A binder for this site on the archaeal small ribosomal subunit protein uS9 faces a mixed surface. Methionine, isoleucine and tyrosine side chains offer nonpolar area to bury, but they lie among glutamates, lysines and an arginine that are costly to strip of water without a polar partner. The structures and binding outcomes described here are all predictions, with no measured affinities behind them.

Target sequence: MSEMKIVVTSGKRKTATARAVIKPGKGRVRINSVPVEIHQPELARMKIMEPLIIAKELAEKVDIEVKTWGGGFMAQAEAARTAIARALLEFSGDEELRKAFLEYDRTLLVNDVRRKLPKIQGGRGARARRQTSYR

Starting binder, an 88-residue helical miniprotein: DYLERFRDYIKNNMSSEEAKKSYRIYTREYLPYYRARLMIFLKKLKSDSEKKKQLKRIVDALKRMIEILEMEIDVSQKEIDEKEKENQ

Folding the sequences together gives this model.
Amino acid sequence: MSEMKIVVTSGKRKTATARAVIKPGKGRVRINSVPVEIHQPELARMKIMEPLIIAKELAEKVDIEVKTWGGGFMAQAEAARTAIARALLEFSGDEELRKAFLEYDRTLLVNDVRRKLPKIQGGRGARARRQTSYR
Amino acid sequence: DYLERFRDYIKNNMSSEEAKKSYRIYTREYLPYYRARLMIFLKKLKSDSEKKKQLKRIVDALKRMIEILEMEIDVSQKEIDEKEKENQ
């Protein structure tokens, strides 16, 4: 019996983390053991489904199990979204899919964990962001 | 199917006010958001011959996302109407 292809990827958003496991299958996707189709009816579910709908033909041929933890539900949804997009790309090696993901939304593939700034200073996530609205 | 499970979720897990709040978010934020993104990518598709394949794929995906949202909005409205009858 030959070993099936299994790929493991991760995604992060703020304090939320997701880990995705992808393998050949029949299009079953679960988030914390819940099928994605009946996941909460909030924007979170649609965000998670974006890479799956863009990659519909591949998504129908794989099973994906995602575990999320930390942060709030929207952050977990963003982390899961990134983990799934990365899983689809690494499983398929499809460069055309990568181009579509990047054109659609760069955050599908890039974790914006808390890169302080491109240069060293604590830019957008630092104290320079004091709440001036409290003036 | 999944729409019946979705409707059952609203019926069994939301008050009338929670369902109305969710419905307002769907109609006022989610659906307009994906419709606006669709318009952006339709314009790009018409003007960018190098990325036509990727843009067509994205447009098709956005249309499907909008269809899903529209079906869920319809189901939510029906369940809200049922909840309002019970509260009369």
């Amino acid at each position: 019996m030959s070993e099936m292809k299994i790929v493991v990827t991760s995604g992060k958003r703020k304090t939320a983390t997701a880990r995705a496991v992808i393998k050949p299958g029949k299009g079953r996707v679960r988030i914390n053991s819940v099928p994605v189709e009946i996941h909460q009816p909030e924007l979170a579910r649609m965000k998670i489904m974006e890479p799956l709908i863009i990659a519909k033909e591949l998504a129908e041929k794989v099973d994906i199990e995602v575990k999320t933890w930390g942060g709030g539900f929207m952050a977990q949804a963003e982390a899961a979204r990134t983990a799934i997009a990365r899983a689809l790309l690494e499983f398929s090696g499809d460069e055309e899919l990568r181009k579509a993901f990047l054109e659609y939304d760069r955050t599908l593939l890039v974790n914006d964990v808390r890169r302080k700034l491109p240069k060293i200073q604590g830019g957008r996530g630092a104290r320079a962001r004091r709440q001036t609205s409290y003036r | 199917d999944y729409l019946e499970r979705f409707r059952d979720y609203i019926k069994n897990n939301m008050s009338s006010e929670e369902a109305k709040k969710s419905y307002r978010i769907y109609t006022r934020e989610y659906l307009p958001y994906y419709r606006a993104r669709l318009m952006i990518f339709l314009k790009k598709l018409k003007s960018d011959s190098e990325k036509k394949k990727q843009l067509k794929r994205i447009v098709d995906a956005l249309k499907r996302m909008i269809e899903i949202l529209e079906m869920e909005i319809d189901v939510s409205q029906k369940e809200i109407d049922e909840k309002e009858k019970e509260n009369q």

Each round mutates the incumbent, the best design so far, and is compared with it.

## Round 1

Ile25 to Leu with Glu72 to Gln leaves predicted binding about the same, so the starting design stays. In the binder's third helix, Gln72 gives up the salt bridge to target Arg45, while Leu25 in the second only grazes target Glu42. New polar contacts, from binder Arg5 to target Glu37 and binder Ser22 to target Glu42, may offset the loss.

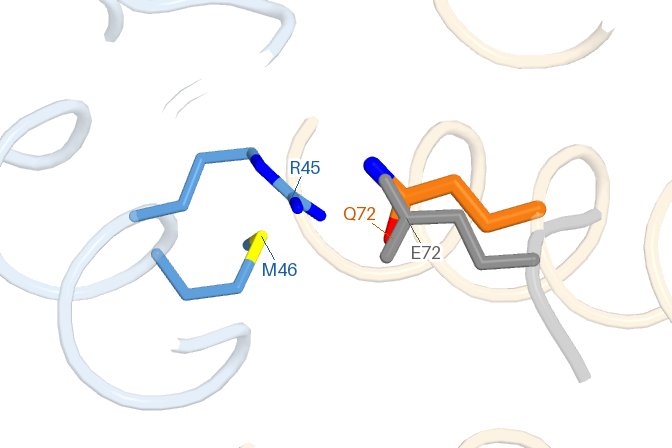
Glu72 to Gln near target Arg45 and Met46, with the old side chain gray, the new one orange and target residues blue. Throughout, dashed lines are the polar contacts of just the one model drawn; the text counts only contacts that most of the models share.

## Round 2

Leu55 to Ile, Ile58 to Val and Ala61 to Gly are together disfavored by the calculation. All sit in the third helix. Ile55 still rests on target Glu103, Val58 keeps target Tyr104 but trades Glu103 for Ala100, and Gly61 largely leaves target Ile53 and Ile54. Thinner packing could be responsible, though no mutation is tested alone.

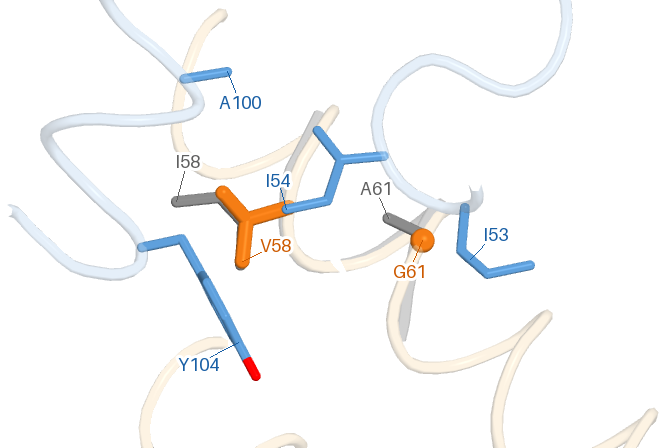
Ile58 to Val and Ala61 to Gly near target Ile53, Ile54, Ala100 and Tyr104, with the old binder overlaid on the new pose.

## Round 3

With Tyr2 to Lys and Tyr30 to Leu, the binder is predicted to bind more tightly and becomes the incumbent. Lys2, in the first helix, stays against target Glu37 and adds a hydrogen bond to the backbone of target Gly27. Leu30, in the second, loses the tyrosine's hydrogen bond to the target Leu43 backbone but extends its packing from target Glu42 and Leu43 to Met46. A positive charge near glutamate and an aliphatic group near methionine are both plausible contributors.

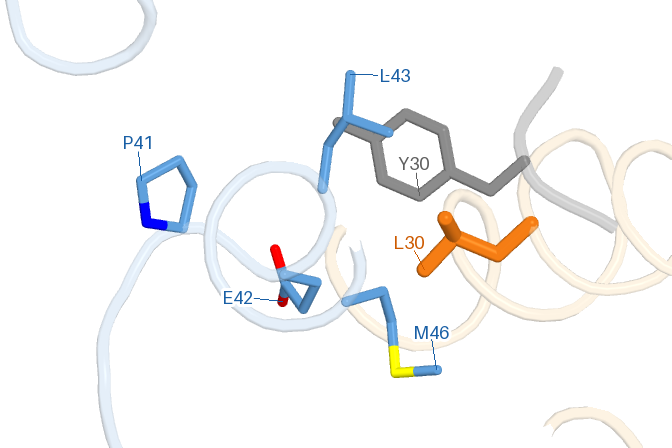
Tyr30 to Leu beside target Pro41, Glu42, Leu43 and Met46.

## Round 4

Tyr34 to His plus Arg57 to Tyr is predicted to bind more weakly. Tyr34, in the second helix, covers target Met46 and hydrogen-bonds to target Glu50; the shorter histidine hardly reaches either. Tyr57 exchanges a hydrogen bond to the target Ile54 backbone for packing on target Ala100. Lost reach at position 34 is a likely cost.

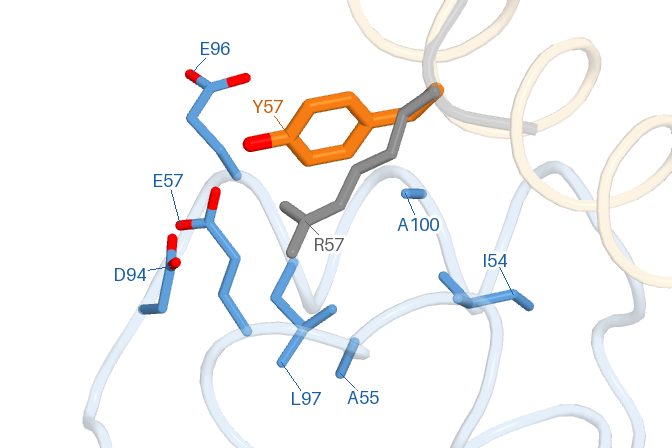
Arg57 to Tyr among target residues including Ile54, Glu96 and Ala100.

## Round 5

The calculation strongly disfavors Gln54 to Phe, Leu55 to Met and Met65 to Tyr as a set. No reliable pose emerges, so the new contacts are unknown. In the incumbent, these third-helix positions meet target Lys99 and Ala100, Glu103, and Glu50 and Ile53, respectively. Rigid aromatic rings may be hard to accommodate.

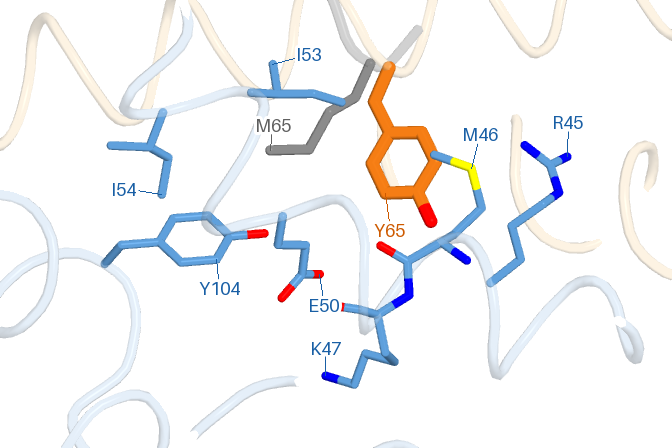
Met65 to Tyr, overlaid on the incumbent's pose near target Met46, Glu50 and Ile53.

## Round 6

Combining Tyr34 to Arg, Phe41 to Leu and Arg57 to Asp gives a design predicted to bind far more weakly. Its placement is uncertain. The mutations remove the rings that cover target Met46 and Tyr104, and put a negative charge close to the target's acidic Glu96, any of which could matter.

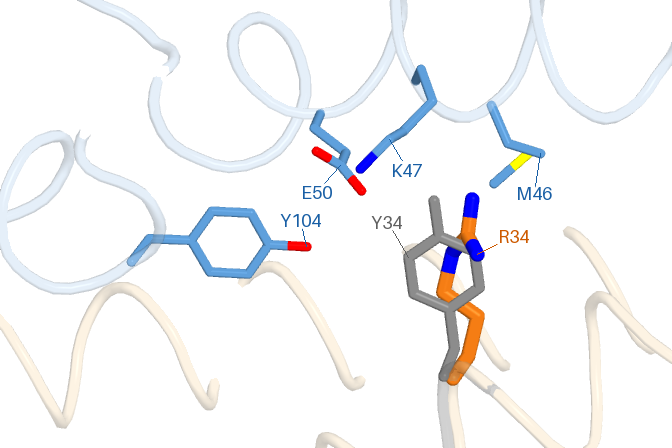
Tyr34 to Arg, overlaid on the incumbent's pose near target Met46, Lys47, Glu50 and Tyr104.

## Round 7

Ser22 to Asp, Gln54 to Glu and Leu62 to Pro are heavily disfavored by the calculation. Again there is no trustworthy pose. Aspartate replaces a hydrogen-bond partner of target Glu42 with a like charge, and Glu54 adds charge where glutamine met target Lys99 and Ala100. Proline, replacing a leucine that lies against target Tyr104, probably disrupts the middle of the third helix.

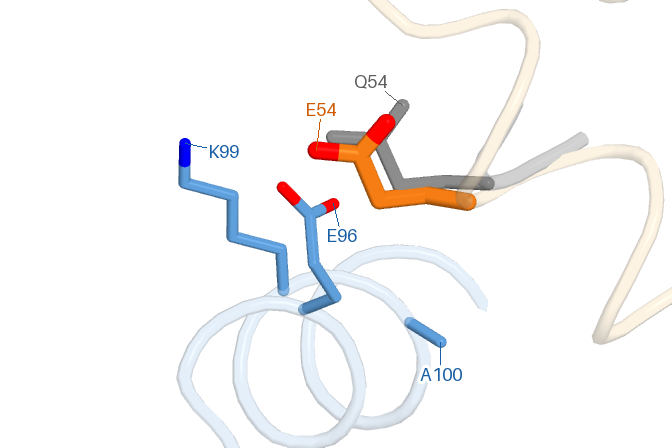
Gln54 to Glu near target Glu96, Lys99 and Ala100.

## Round 8

After Leu30 to Gln and Met65 to Lys, the design is predicted to bind much more weakly. The binder shifts to a different pose. Gln30 hydrogen-bonds to target Lys47, while Lys65 forms a salt bridge with target Glu50 and a hydrogen bond to the target Met46 backbone. These polar contacts apparently cannot replace nonpolar packing on target Leu43, Met46 and Ile53.

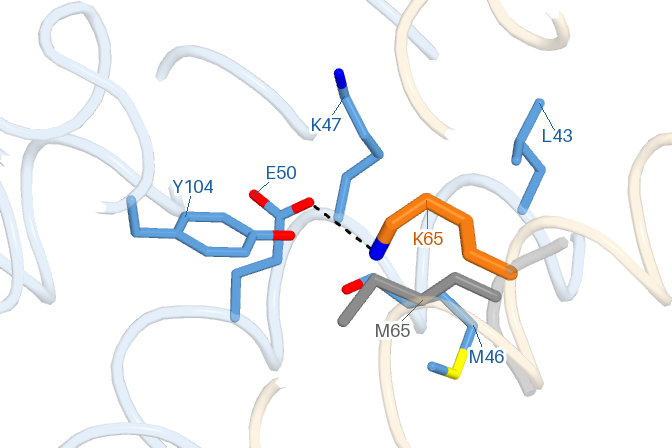
Met65 to Lys near target Met46, Lys47 and Glu50, with the old binder overlaid on the new pose.

## Round 9

Arg5 to Ile with Ile68 to Leu makes little difference to predicted binding. Ile5 loses the salt bridge to target Glu37 and most of its packing on that loop, but binder Lys2 now pairs with the glutamate, perhaps compensating. Leu68 leaves target Ile53 and only brushes target Arg45 and Met49.

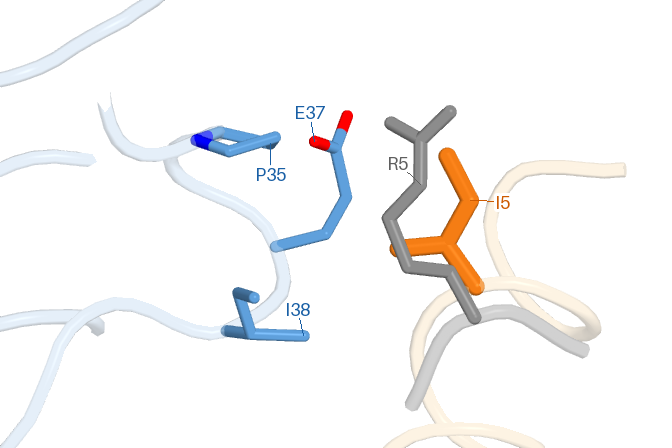
Arg5 to Ile beside target Pro35, Glu37 and Ile38.

## Round 10

The calculation disfavors Phe6 to Ala, Phe41 to Tyr and Gln54 to Gly together. Tyr41 hydrogen-bonds to the backbone of target Glu103 and Tyr104 but no longer packs on Tyr104. Ala6 and Gly54 make no lasting contact, and binder Arg5 loses its hold on target Pro35 and Glu37. The new hydrogen bonds seem insufficient to cover these losses.

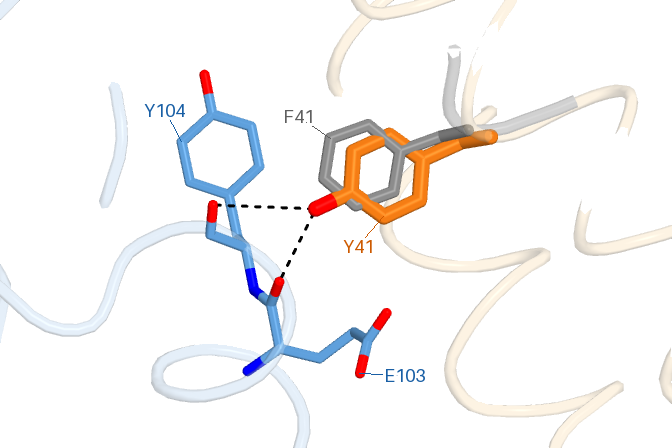
Phe41 to Tyr against target Glu103 and Tyr104.

## Round 11

Ser22 to His, Leu62 to Tyr and Leu69 to Val yield a binder predicted to bind far more weakly. His22 keeps the hydrogen bond to target Glu42 and Tyr62 still meets target Tyr104, while Val69 draws back from target Met46. The unmutated binder Tyr34 loses its grip on target Glu50, suggesting that added bulk disturbs the neighboring fit.

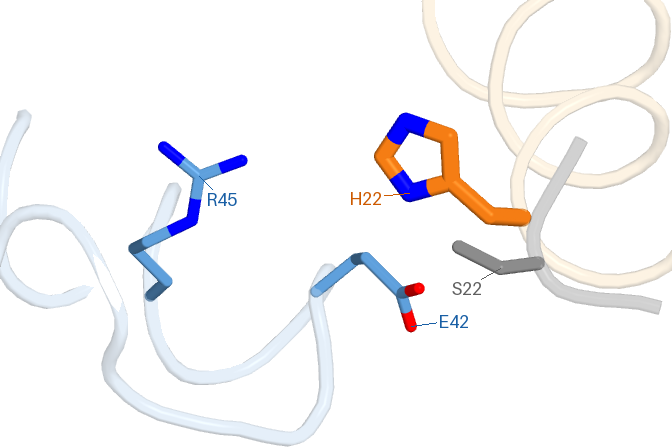
Ser22 to His near target Glu42 and Arg45.

## Round 12

Predicted binding is essentially unchanged by Arg5 to Ile, Met65 to Leu and Leu69 to Asn. Ile5 makes no persistent contact, and Leu65 keeps target Ile53 but not Glu50. Asn69 scarcely reaches target Met46, which binder Ile68 now covers instead. Position 65 thus tolerates another aliphatic residue here, and a neighbor seems able to stand in for Leu69.

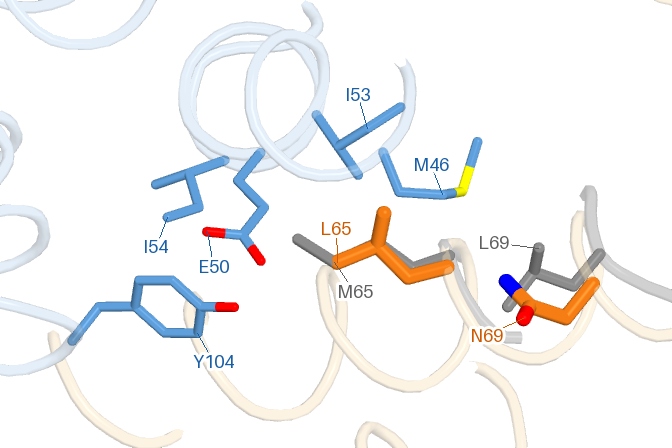
Met65 to Leu and Leu69 to Asn near target Met46, Glu50 and Ile53.

## Round 13

Lys44 to His, Lys51 to Arg and Ala61 to Val are strongly disfavored by the calculation. The lysines, in the second helix and the following loop, both form salt bridges with target Glu103; neither replacement does, although arginine retains the charge. Val61 shifts from target Ile53 toward Tyr104, and binder Phe41 loses that ring. Lost charge pairing and crowding are both possible causes.

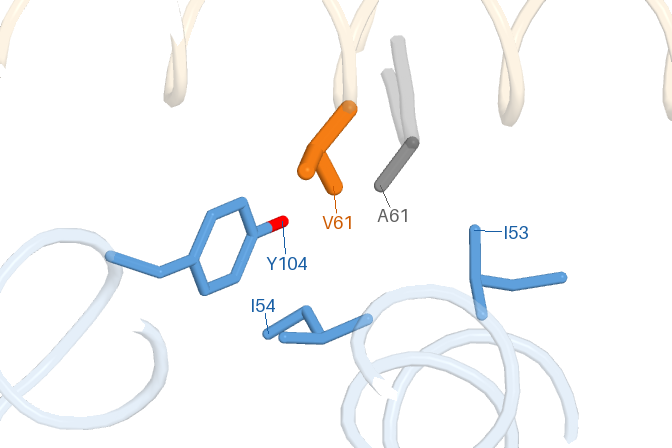
Ala61 to Val near target Ile53, Ile54 and Tyr104.

## Round 14

Ala36 to Arg, Arg57 to Ile and Ala61 to Gly produce a design predicted to bind more tightly, and it takes over as incumbent. Arg36 has no stable target contact. Ile57 drops the hydrogen bond to the target Ile54 backbone and packs on target Glu96 and Ala100. Gly61 only skims target Ile53 and Ile54, but binder Ile58, Arg64 and Met65 gain packing on target Ala100, Lys56 and Met49, respectively, so the third helix may seat better. Gly61 also appears in the disfavored round 2, so its effect cannot be separated from that of its partners.

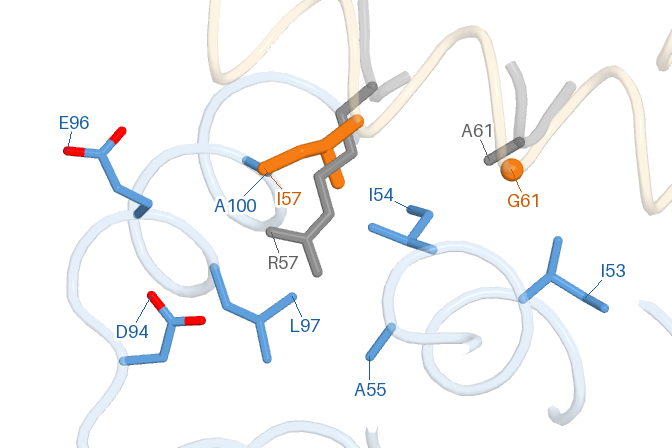
Arg57 to Ile and Ala61 to Gly near target Ile53, Ile54, Glu96 and Ala100.

## Round 15

With Arg5 to Ile and Glu29 to Gln, the binder is predicted to bind much more weakly. No dependable pose is found. Arg5's salt bridge to target Glu37 is removed, yet the previous incumbent tolerated Ile5 in rounds 9 and 12, and Glu29 has no regular target contact. The contacts do not explain this result.

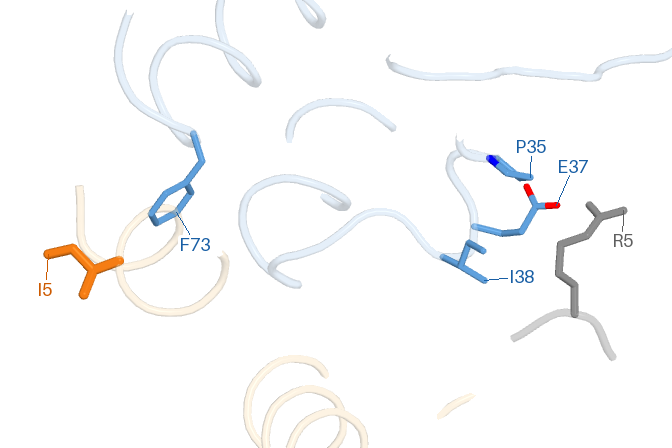
Arg5 to Ile, overlaid on the incumbent's pose near target Pro35, Glu37, Ile38 and Phe73.

## Round 16

Glu18 to Arg, Tyr23 to Lys and Gln54 to Pro come out about level with the incumbent in predicted binding. Arg18, early in the second helix, gains a salt bridge to target Glu42 and a hydrogen bond to target Gln40, while position 23 stays off the interface. Pro54 retains packing on target Lys99 and Ala100, probably tolerated because it lies near the start of its helix.

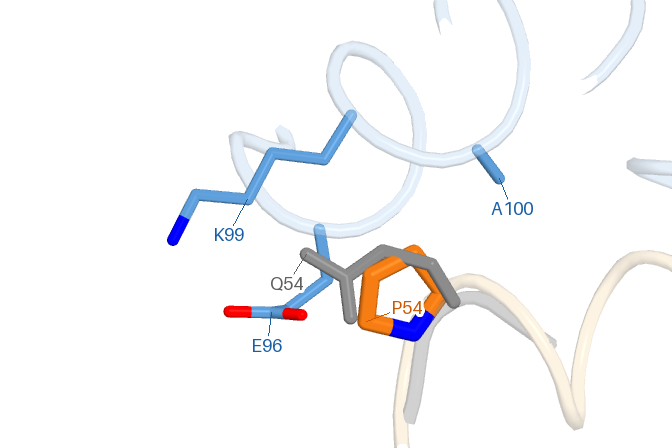
Gln54 to Pro beside target Glu96, Lys99 and Ala100.

## Round 17

Met14 to Phe with Glu18 to Arg brings no clear change in predicted binding, and the incumbent stays. Phe14, in a loop, makes only glancing contact with the target, as methionine did. Arg18 again engages target Gln40 and Glu42 without evident benefit, perhaps because exposed polar contacts compete with water.

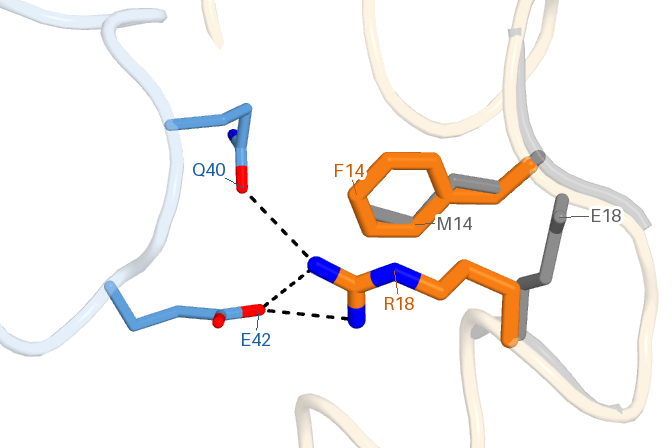
Glu18 to Arg and Met14 to Phe near target Gln40 and Glu42.

## What the target wants

The best design is that of round 14, carrying Tyr2 to Lys, Tyr30 to Leu, Ala36 to Arg, Arg57 to Ile and Ala61 to Gly. It is predicted to bind far more tightly than the start, with a confidently modelled interface.

Final sequence: DKLERFRDYIKNNMSSEEAKKSYRIYTRELLPYYRRRLMIFLKKLKSDSEKKKQLKIIVDGLKRMIEILEMEIDVSQKEIDEKEKENQ

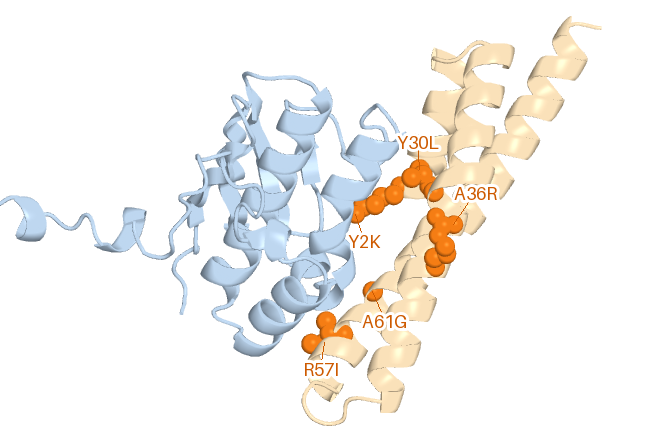
The final complex, with the target pale blue, the binder pale orange and side chains that differ from the start as orange spheres.

The predictions favor nonpolar cover across the target's helices. Binder Leu30 and an aliphatic residue at 65 serve the stretch from target Leu43 to Ile53, where Tyr34 both covers Met46 and hydrogen-bonds to Glu50. Binder Phe41, Ile58 and Leu62 gather around target Tyr104, and Ile57 lies on target Ala100. At the edges, the favored designs keep binder Lys44 and Lys51 for target Glu103, and Lys2 and Arg5 beside target Glu37.

Since mutations always come in groups, the cautions are inferences. The predictions argue against polar residues at binder positions 30 and 65 together, replacing Tyr34, adding bulk at 61 or 62, and proline in mid-helix. Positions 54, 68, 69 and 72 allow some variation, while an extra salt bridge from position 18 offers no predicted gain.